Editing a nanobody against an FHA domain-containing protein

The target was an FHA domain-containing protein from Cystobacterineae.

Target sequence: MLTLQIEDTRTGLVENRTLGDWLEHVSAGVSIGSAEDCTVRLVAQGIASHHARYYGLSNHRFLDVLDEDAEVHFLTQSVRRGVSKRVDYLPFTIGPYTLRFGEK

Starting nanobody, numbered sequentially along the chain: QVQLQESGGGLVQAGGSLRLSCAASGSTSNIFITGWYRQAPGKQRELVAAIDSGGKLEYANSVKGRFTISRDNAANTVYLQMNSLKPEDTAVYYCNVLKSITEDEFDNYWGQGTQVTVSS

The predicted pose of the binder on its target:
């Protein structure tokens, strides 16, 4: 069971979602962005229509940046566009939100 | 750069077998994971099988017991043996390679795909 915790860093409000079958979602990729067709739709200043994609392969989890103007921060670093960054179940930041995937 | 060439697709009757090959060329050092994905018309691309650098295997539930992924390191080639094929296996099959740049950053490479059609 793929889970997602979203914290709005402006308010401290935390939302927890269950995204369903882990293999189905991570294999196809979980899109994150402001567009209506994103799996995880987040709307705020600084969030692109198709901002990032979270996906899995084997026991690893990766994050891709999908837009040239999209900023994603992982730990103390910006995630570079054009590569897959292994983030696993550690938190990363998009706009005012901190996101953390998990499994139950 | 890594170039991937899939081969072995075709038309086969239900119950039949095919063996797909993914030959990698170019800068093939530091390949971390090689995988097979498939995409049927109107559906999202889905993982079929993967093999990592340590030899660990992963299969989609829909293909377990019927498909086998294997690797020939000397030939830089990964195979997908597909047995007991069903019409539901009809798709374009893509080879995918994750190649390490750093400890936590990877390049993604995709082949052009090979069509598999399973008739009833």
């Amino acid at each position: 069971m793929l889970t997602l915790q979203i914290e709005d860093t402006r308010t401290g409000l935390v939302e927890n979602r269950t995204l369903g079958d882990w293999l189905e979602h991570v294999s196809a990729g979980v899109s994150i962005g402001s567009a209506e067709d994103c799996t995880v739709r987040l709307v705020a200043q600084g969030i692109a229509s198709h901002h990032a994609r979270y996906y899995g392969l084997s026991n690893h989890r990766f994050l891709d940046v999908l837009d040239e103007d999209a900023e994603v921060h992982f730990l103390t670093q910006s995630v570079r566009r054009g590569v897959s960054k292994r983030v696993d179940y550690l938190p990363f930041t998009i706009g005012p939100y901190t996101l953390r995937f998990g499994e139950k | 750069q890594v170039q991937l060439q899939e081969s072995g697709g075709g038309l086969v009757q239900a119950g039949g077998s095919l063996r797909l090959s993914c030959a990698a060329s170019g800068s093939t050092s530091n390949i971390f994971i090689t995988g097979w994905y498939r995409q049927a018309p109107g559906k999202q691309r889905e993982l079929v099988a993967a093999i990592d650098s340590g030899g660990k295997l992963e299969y989609a539930n829909s293909v377990k017991g019927r498909f086998t992924i294997s690797r020939d390191n000397a030939a830089n080639t990964v195979y997908l043996q597909m047995n007991s094929l069903k019409p539901e296996d009809t798709a374009v099959y893509y080879c995918n390679v994750l190649k390490s740049i750093t400890e936590d950053e990877f390049d993604n490479y995709w082949g052009q795909g090979t069509q598999v059609t399973v008739s009833s």

All structures and outcomes described here were computed, and none was measured.

For the first mutant, E58L, N96S, D104N and F106L, predicted binding was far lower than for the starting design. In the binder's CDR3, F106 had rested against target F62 and R86, and D104 against target K85, while E58 in CDR2 had hydrogen-bonded to the backbone of target S58. Leucine offers neither an aromatic ring nor a polar tip, which may have mattered, but the mutant could not be placed reliably.

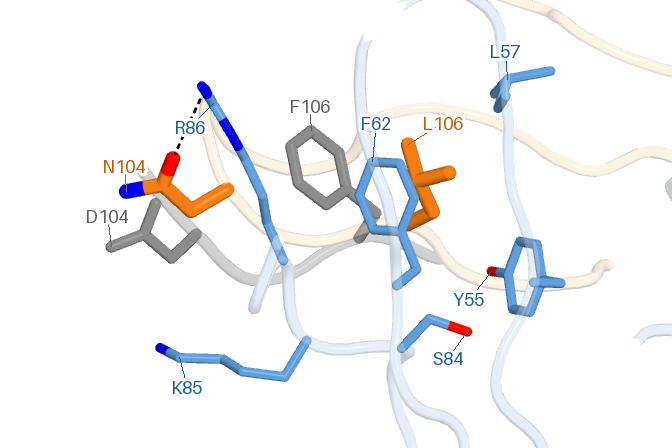
Binder edits F106L and D104N near target F62, K85 and R86, with old side chains gray, new ones orange and target residues blue. The close-ups each come from a single predicted structure, whose polar contacts are dashed; the text follows the consensus of the predictions, so the two can differ.

Once F32N, K56N, N96L and L98V were in the sequence, predicted affinity was much lower. Binder F32 in CDR1 had lain against target H60, and L98 in CDR3 against target L57 and F62, whereas the other edited residues only grazed the target. No trustworthy complex emerged, so the loss of nonpolar surface at 32 and 98 was only a plausible explanation.

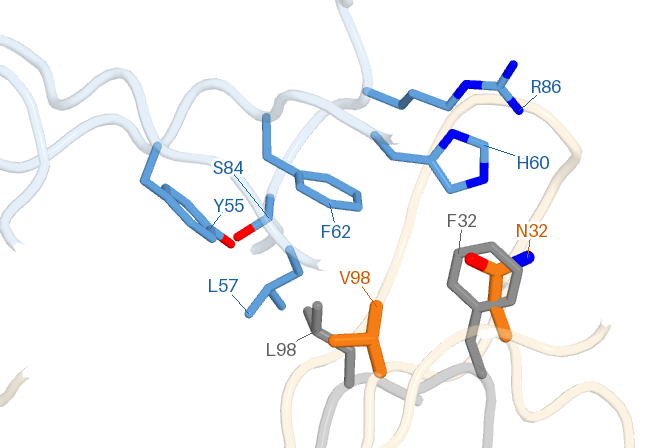
Binder edits L98V and F32N, with target L57, H60 and F62.

For the T28I, N30G, F32Y and L57P mutant, the modelled strength of binding shrank. Binder Y32 still leaned on target H60 and added a hydrogen bond to it, while binder positions 28, 30 and 57 made no lasting contact before or after. Elsewhere, binder L47 gained a backbone hydrogen bond with target S27, but binder F106 and N108 let go of target R86 and Y55, respectively. The new glycine or proline may have disturbed the loops.

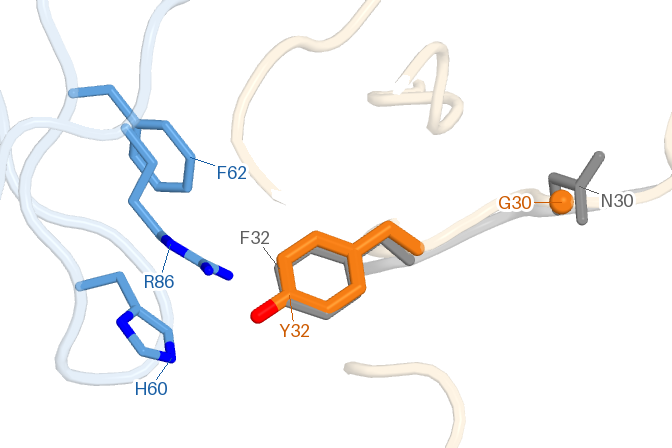
Binder edits F32Y and N30G, with target H60, F62 and R86.

The binder next received F32Y, I101N, D104S and F106W, and the predicted outcome was a steep decline. Its CDR3 residues I101, D104 and F106 had together covered target V83, K85, F62 and R86. The edits made 101 polar, removed the charge at 104 and enlarged the ring at 106, but without a dependable structure their effects could not be separated.

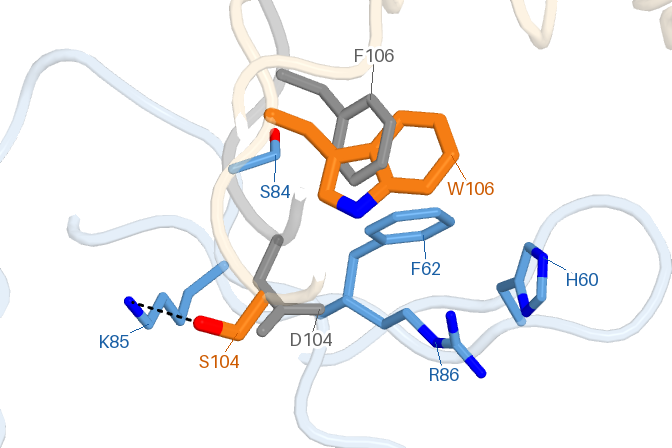
Binder edits F106W and D104S beside target F62, K85 and R86.

With D104L and F106P, the binder was expected to hold far more loosely than the starting design. The backbones of binder D104 and F106 had hydrogen-bonded to target R86 and S84, pairing CDR3 with a target strand. Proline has no backbone NH and no aromatic ring, so it plausibly spoiled both pairing and packing, though the new arrangement was uncertain.

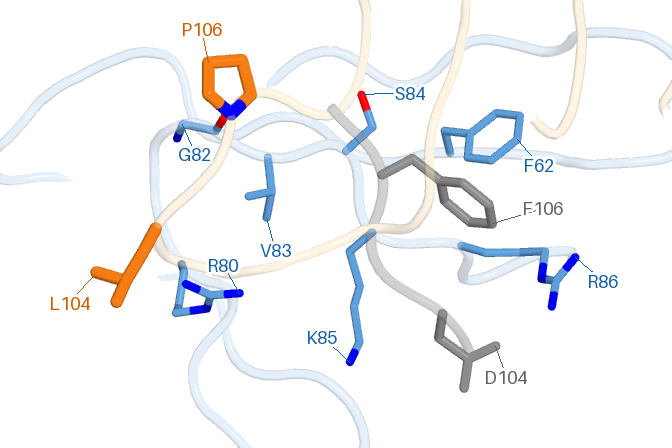
Binder edits D104L and F106P laid onto the earlier design's pose, with target F62, S84, K85 and R86.

For N108H alone, predicted binding was higher. The CDR3 asparagine had hydrogen-bonded to target Y55 and S84, and histidine kept only the bond to Y55. Binder Q44, A50 and E58 also lost packing contacts, so the contacts did not readily explain the gain; perhaps the small polar ring fitted better beside the tyrosine. This mutant became the best design so far.

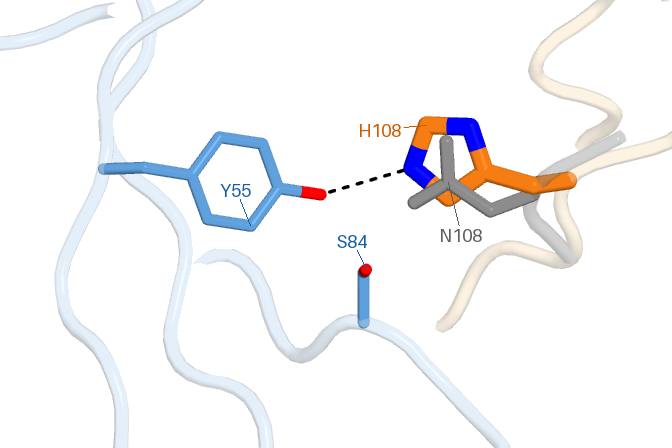
Binder edit N108H, with target Y55 and S84.

Once D52E, F106H, D107Y and H108Y were introduced, computed affinity fell sharply. Binder D52 and D107 had only brushed the target, but F106 had sat against target F62 and R86, and H108 had bonded to target Y55. A more polar ring at 106 followed by bulky tyrosines may have unsettled CDR3, although no reliable placement was found.

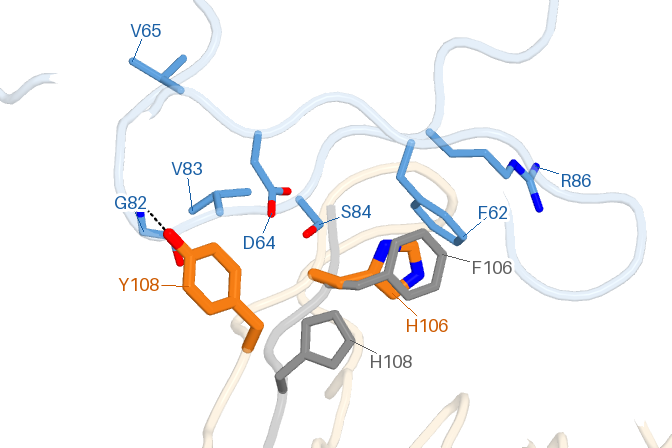
Binder edits F106H and H108Y near target F62, S84 and R86.

For the K56V and D107L mutant, the predicted strength of binding grew. Binder D107 had skimmed target G82 and V83, whereas leucine settled against V83, a nonpolar partner better suited to it than to a carboxylate. Binder I101 lost its own contact with that valine, and position 56 gave up faint contacts with target S58 and N59. The leucine seemed the likelier cause but was not isolated, and both edits were carried forward.

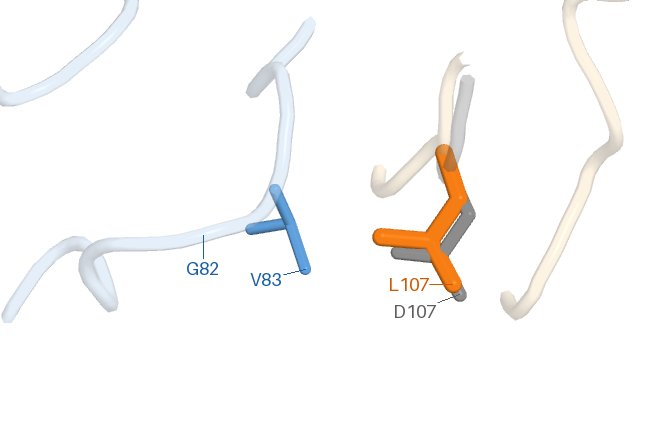
Binder edit D107L beside target G82 and V83.

The edit H108N was then made, and the outcome was a decline in predicted binding. Asparagine again hydrogen-bonded to target S84 as well as Y55, and again did worse than histidine, which stayed. An added hydrogen bond need not be a net gain, since polar groups give up bonds to water to form it.

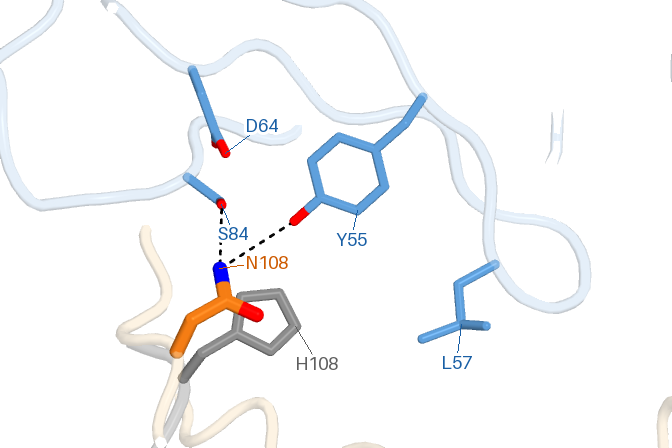
Binder edit H108N, with target Y55, L57 and S84.

With E103D, E105D, F106Y and H108N, the binder was predicted to be far looser than the best design so far. Binder D103 kept the backbone bond to target R86, and Y106 added packing against target S84. The shorter D105, however, held only a salt bridge to target K85, and binder N108 bonded to target S84 instead of Y55. Binder D104 lost its salt bridge to target K85, and binder L107 left target V83. These losses apparently outweighed new CDR1 contacts with target F62.

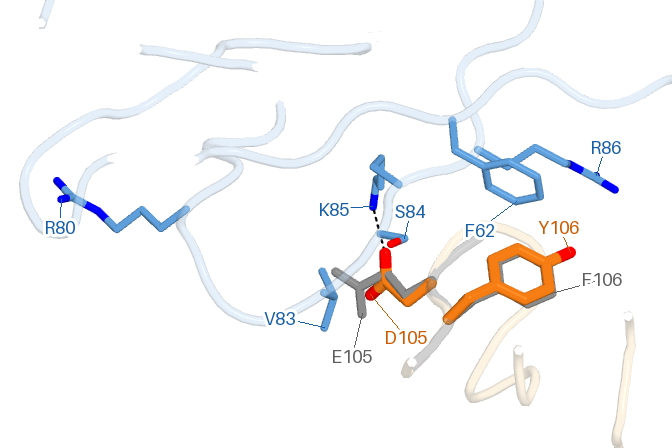
Binder edits F106Y and E105D, with target F62, V83, S84 and K85.

For I33G, predicted binding held about steady. Removing this CDR1 side chain left only a glancing contact with target L57, which binder L47 also lost hold of. Possibly in compensation, binder F32 gained contacts with target L57 and F62, and binder E46 with target S27. The edit was not kept.

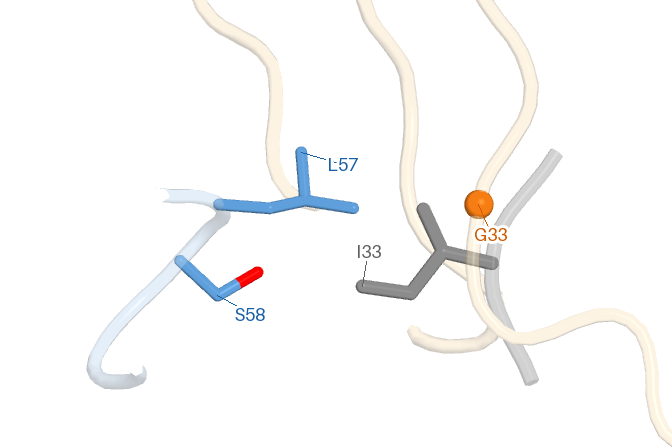
Binder edit I33G beside target L57 and S58.

Once I33P, L98A, F106V and H108N were in place, expected affinity was far lower. Binder L98 and F106 had both pressed on target F62, and binder I33 on target L57. Smaller side chains probably left this nonpolar patch poorly covered, and H108N had already been unfavorable alone. The modelled complex was too uncertain to show new contacts.

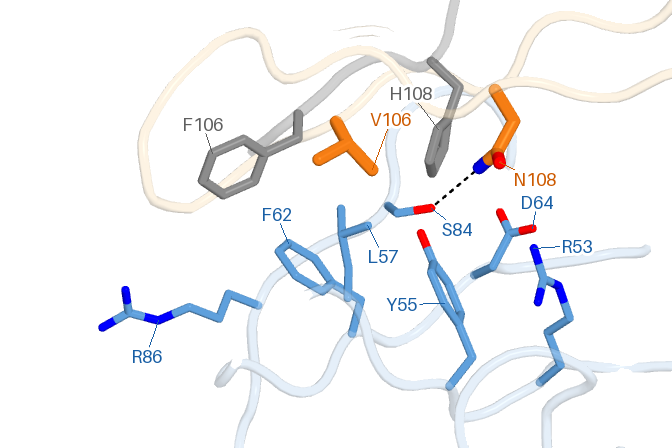
Binder edits F106V and H108N near target Y55, F62 and S84.

For the L107G mutant, the computed strength of binding shrank greatly. The binder's leucine had covered target V83, and with glycine no convincing complex formed. Even aspartate had supported a bound structure here while hardly touching the target, so glycine's flexibility may have added to the cost of the lost packing.

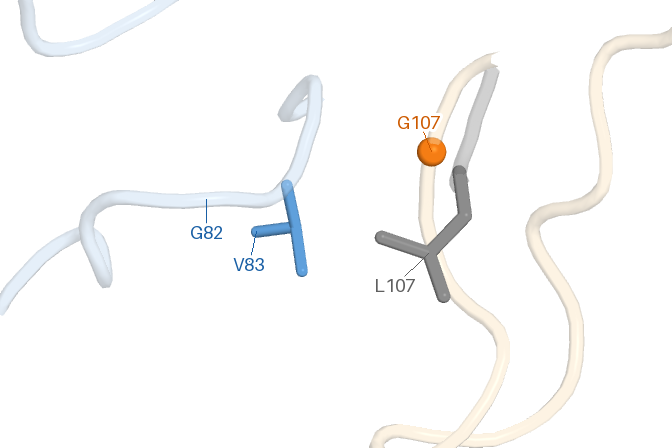
Binder edit L107G laid onto the earlier design's pose, with target G82 and V83.

The binder was given F32Y, I33V, V56K and F106Y, and the predicted outcome was an improvement. Where binder F32 had rested on target H60, tyrosine spread across target S58, H60 and F62, hydrogen-bonding to S58 and the backbone of N59 and H60. Its hydroxyl appeared to suit that polar loop. The restored binder K56 bonded to target N59, and binder D52 settled against target S58.

Meanwhile, binder Y106 kept the phenylalanine's contacts, V33 only grazed target L57 and S58, and binder E103 lost its backbone bond to target R86. F32Y and F106Y had each appeared in losing mutants, so no single edit could take the credit. All four were carried forward.

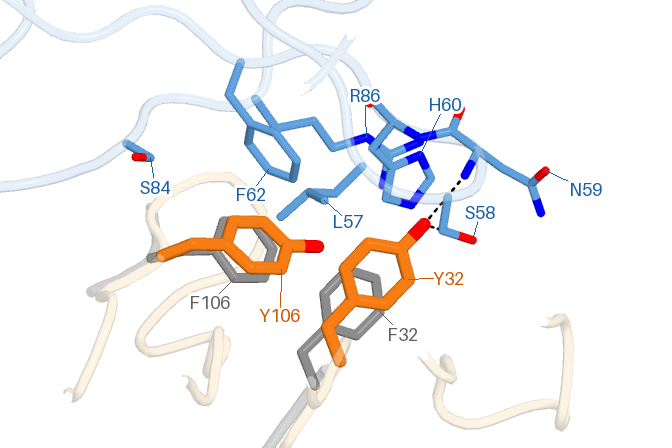
Binder edits F106Y and F32Y, with target S58, N59, H60, F62 and R86.

With L98I and H108Y, the binder was expected to be much looser than the best design so far. Binder L98 had touched target F62, and binder H108 had bonded to target Y55. Isoleucine branches closer to the backbone and tyrosine is longer than histidine, so either might have fitted badly. There was no reliable structure to decide between them.

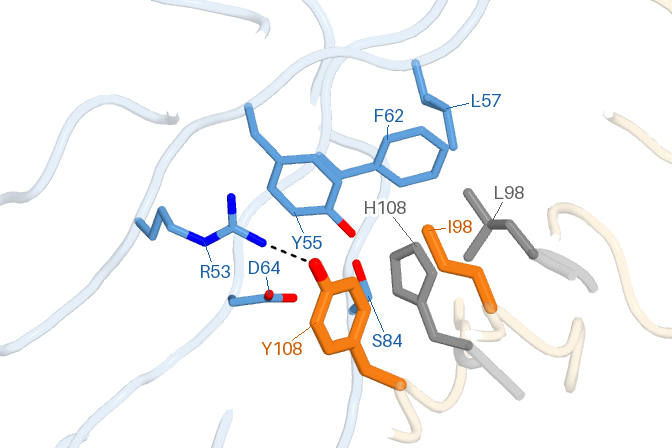
Binder edits H108Y and L98I near target Y55, L57 and F62.

For Y106P, predicted binding was far lower. The binder's tyrosine had lain against target F62 and R86 while its backbone paired with target S84, and the mutant could not be positioned with confidence. Here proline alone was enough to do the damage, presumably by removing the ring and the backbone NH together.

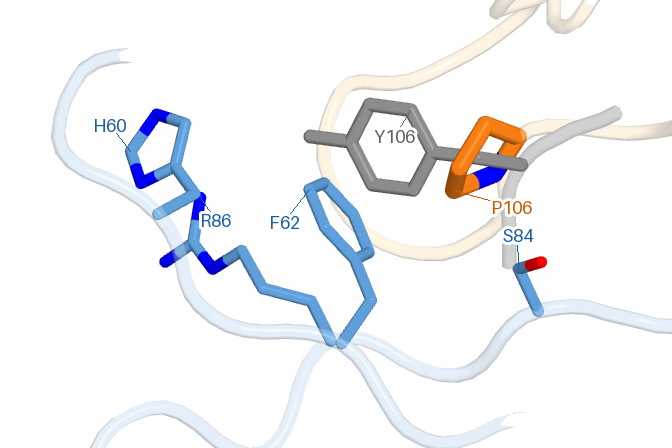
Binder edit Y106P, with target F62, S84 and R86.

Once H108W was in the sequence, modelled affinity was lower. Tryptophan kept the hydrogen bond to target Y55 and added packing against target Y55 and L57, and binder V33 also reached that leucine. The contacts did not explain the decline, though the large ring may have been awkward to accommodate.

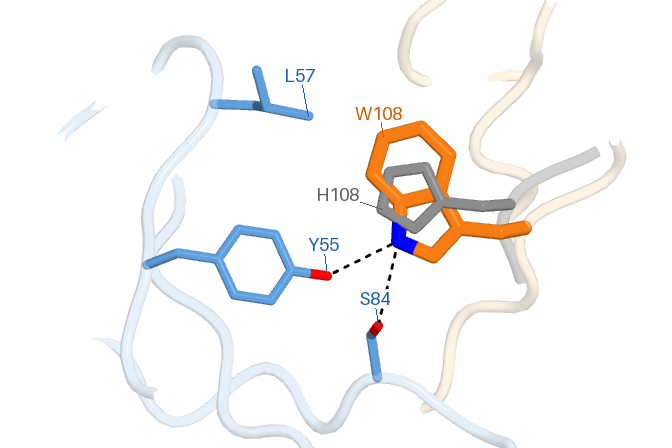
Binder edit H108W beside target Y55, L57 and S84.

For the Y32W mutant, the predicted strength of binding shrank. Tryptophan still lay against target S58 and H60, but lost tyrosine's hydrogen bonds and its contact with target F62. The bond from binder K56 to target N59 also disappeared. This suggested that the site rewarded a well-placed hydroxyl more than a larger ring.

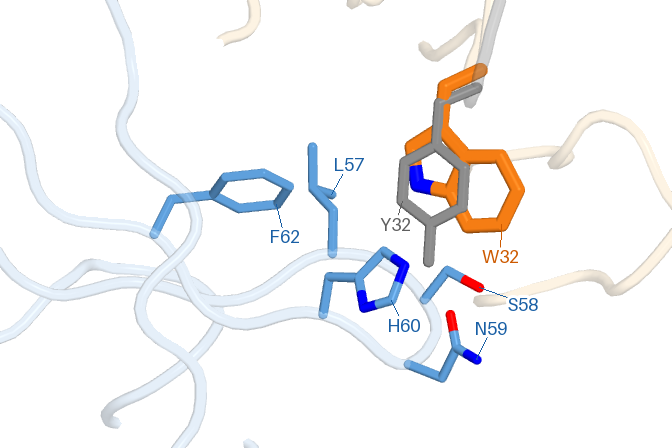
Binder edit Y32W, with target S58, N59, H60 and F62.

The edits V33T, D104W, E105Y and Y106W were made together, and the computed outcome was a decline. Binder W104 spread over target F74, L75, K85, R86 and L90, and binder W106 added packing against target H60 and S84, with the backbone pairing intact. Binder T33 remained marginal, and Y105 stayed on target V83. However, the salt bridges to target K85 vanished and binder Y32 left target F62, losses that the extra bulk apparently did not repay.

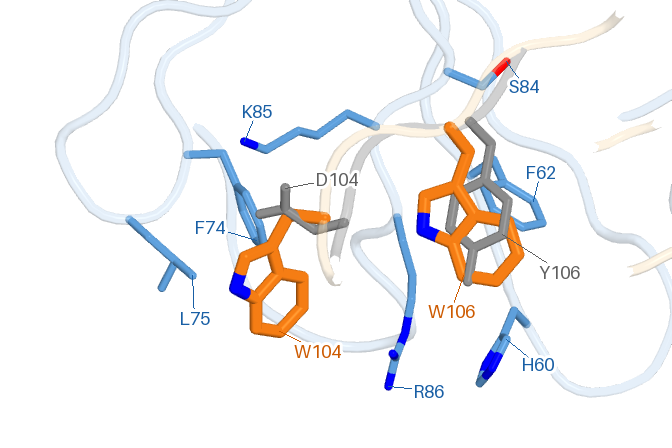
Binder edits D104W and Y106W, with target F62, F74, L75, K85 and R86.

The best design overall carried F32Y, I33V, F106Y, D107L and N108H. It was predicted to bind far better than the starting design, and its interface was modelled with confidence.

Final sequence: QVQLQESGGGLVQAGGSLRLSCAASGSTSNIYVTGWYRQAPGKQRELVAAIDSGGKLEYANSVKGRFTISRDNAANTVYLQMNSLKPEDTAVYYCNVLKSITEDEYLHYWGQGTQVTVSS

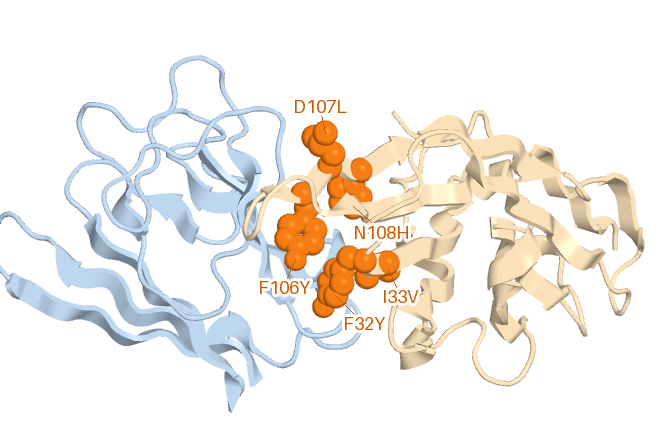
The whole final complex, with the target pale blue, the binder pale orange and side chains that differ from the start as orange spheres.

The predictions favored a CDR3 that paired with target S84 and R86 through the backbone of binder positions 106 and 104. Along that stretch, the better designs had acidic residues at 104 and 105 facing target K85, phenylalanine or tyrosine at 106 against target F62 and R86, and leucine at 107 on target V83. At binder 108, histidine beside target Y55 did better than asparagine or tryptophan. These designs also kept binder L98 on target F62, and the best engaged target S58 to H60 through binder Y32, supported by D52, K56 and E58 in CDR2.

The predictions argued most directly against proline at binder 106 and glycine at 107, and less strongly against tryptophan at 32 or 108. Changing binder L98 or removing the acidic pair also looked unfavorable, though only in mutants with other edits. Overall, they favored intact backbone pairing and side chains of matching size and chemistry over added bulk.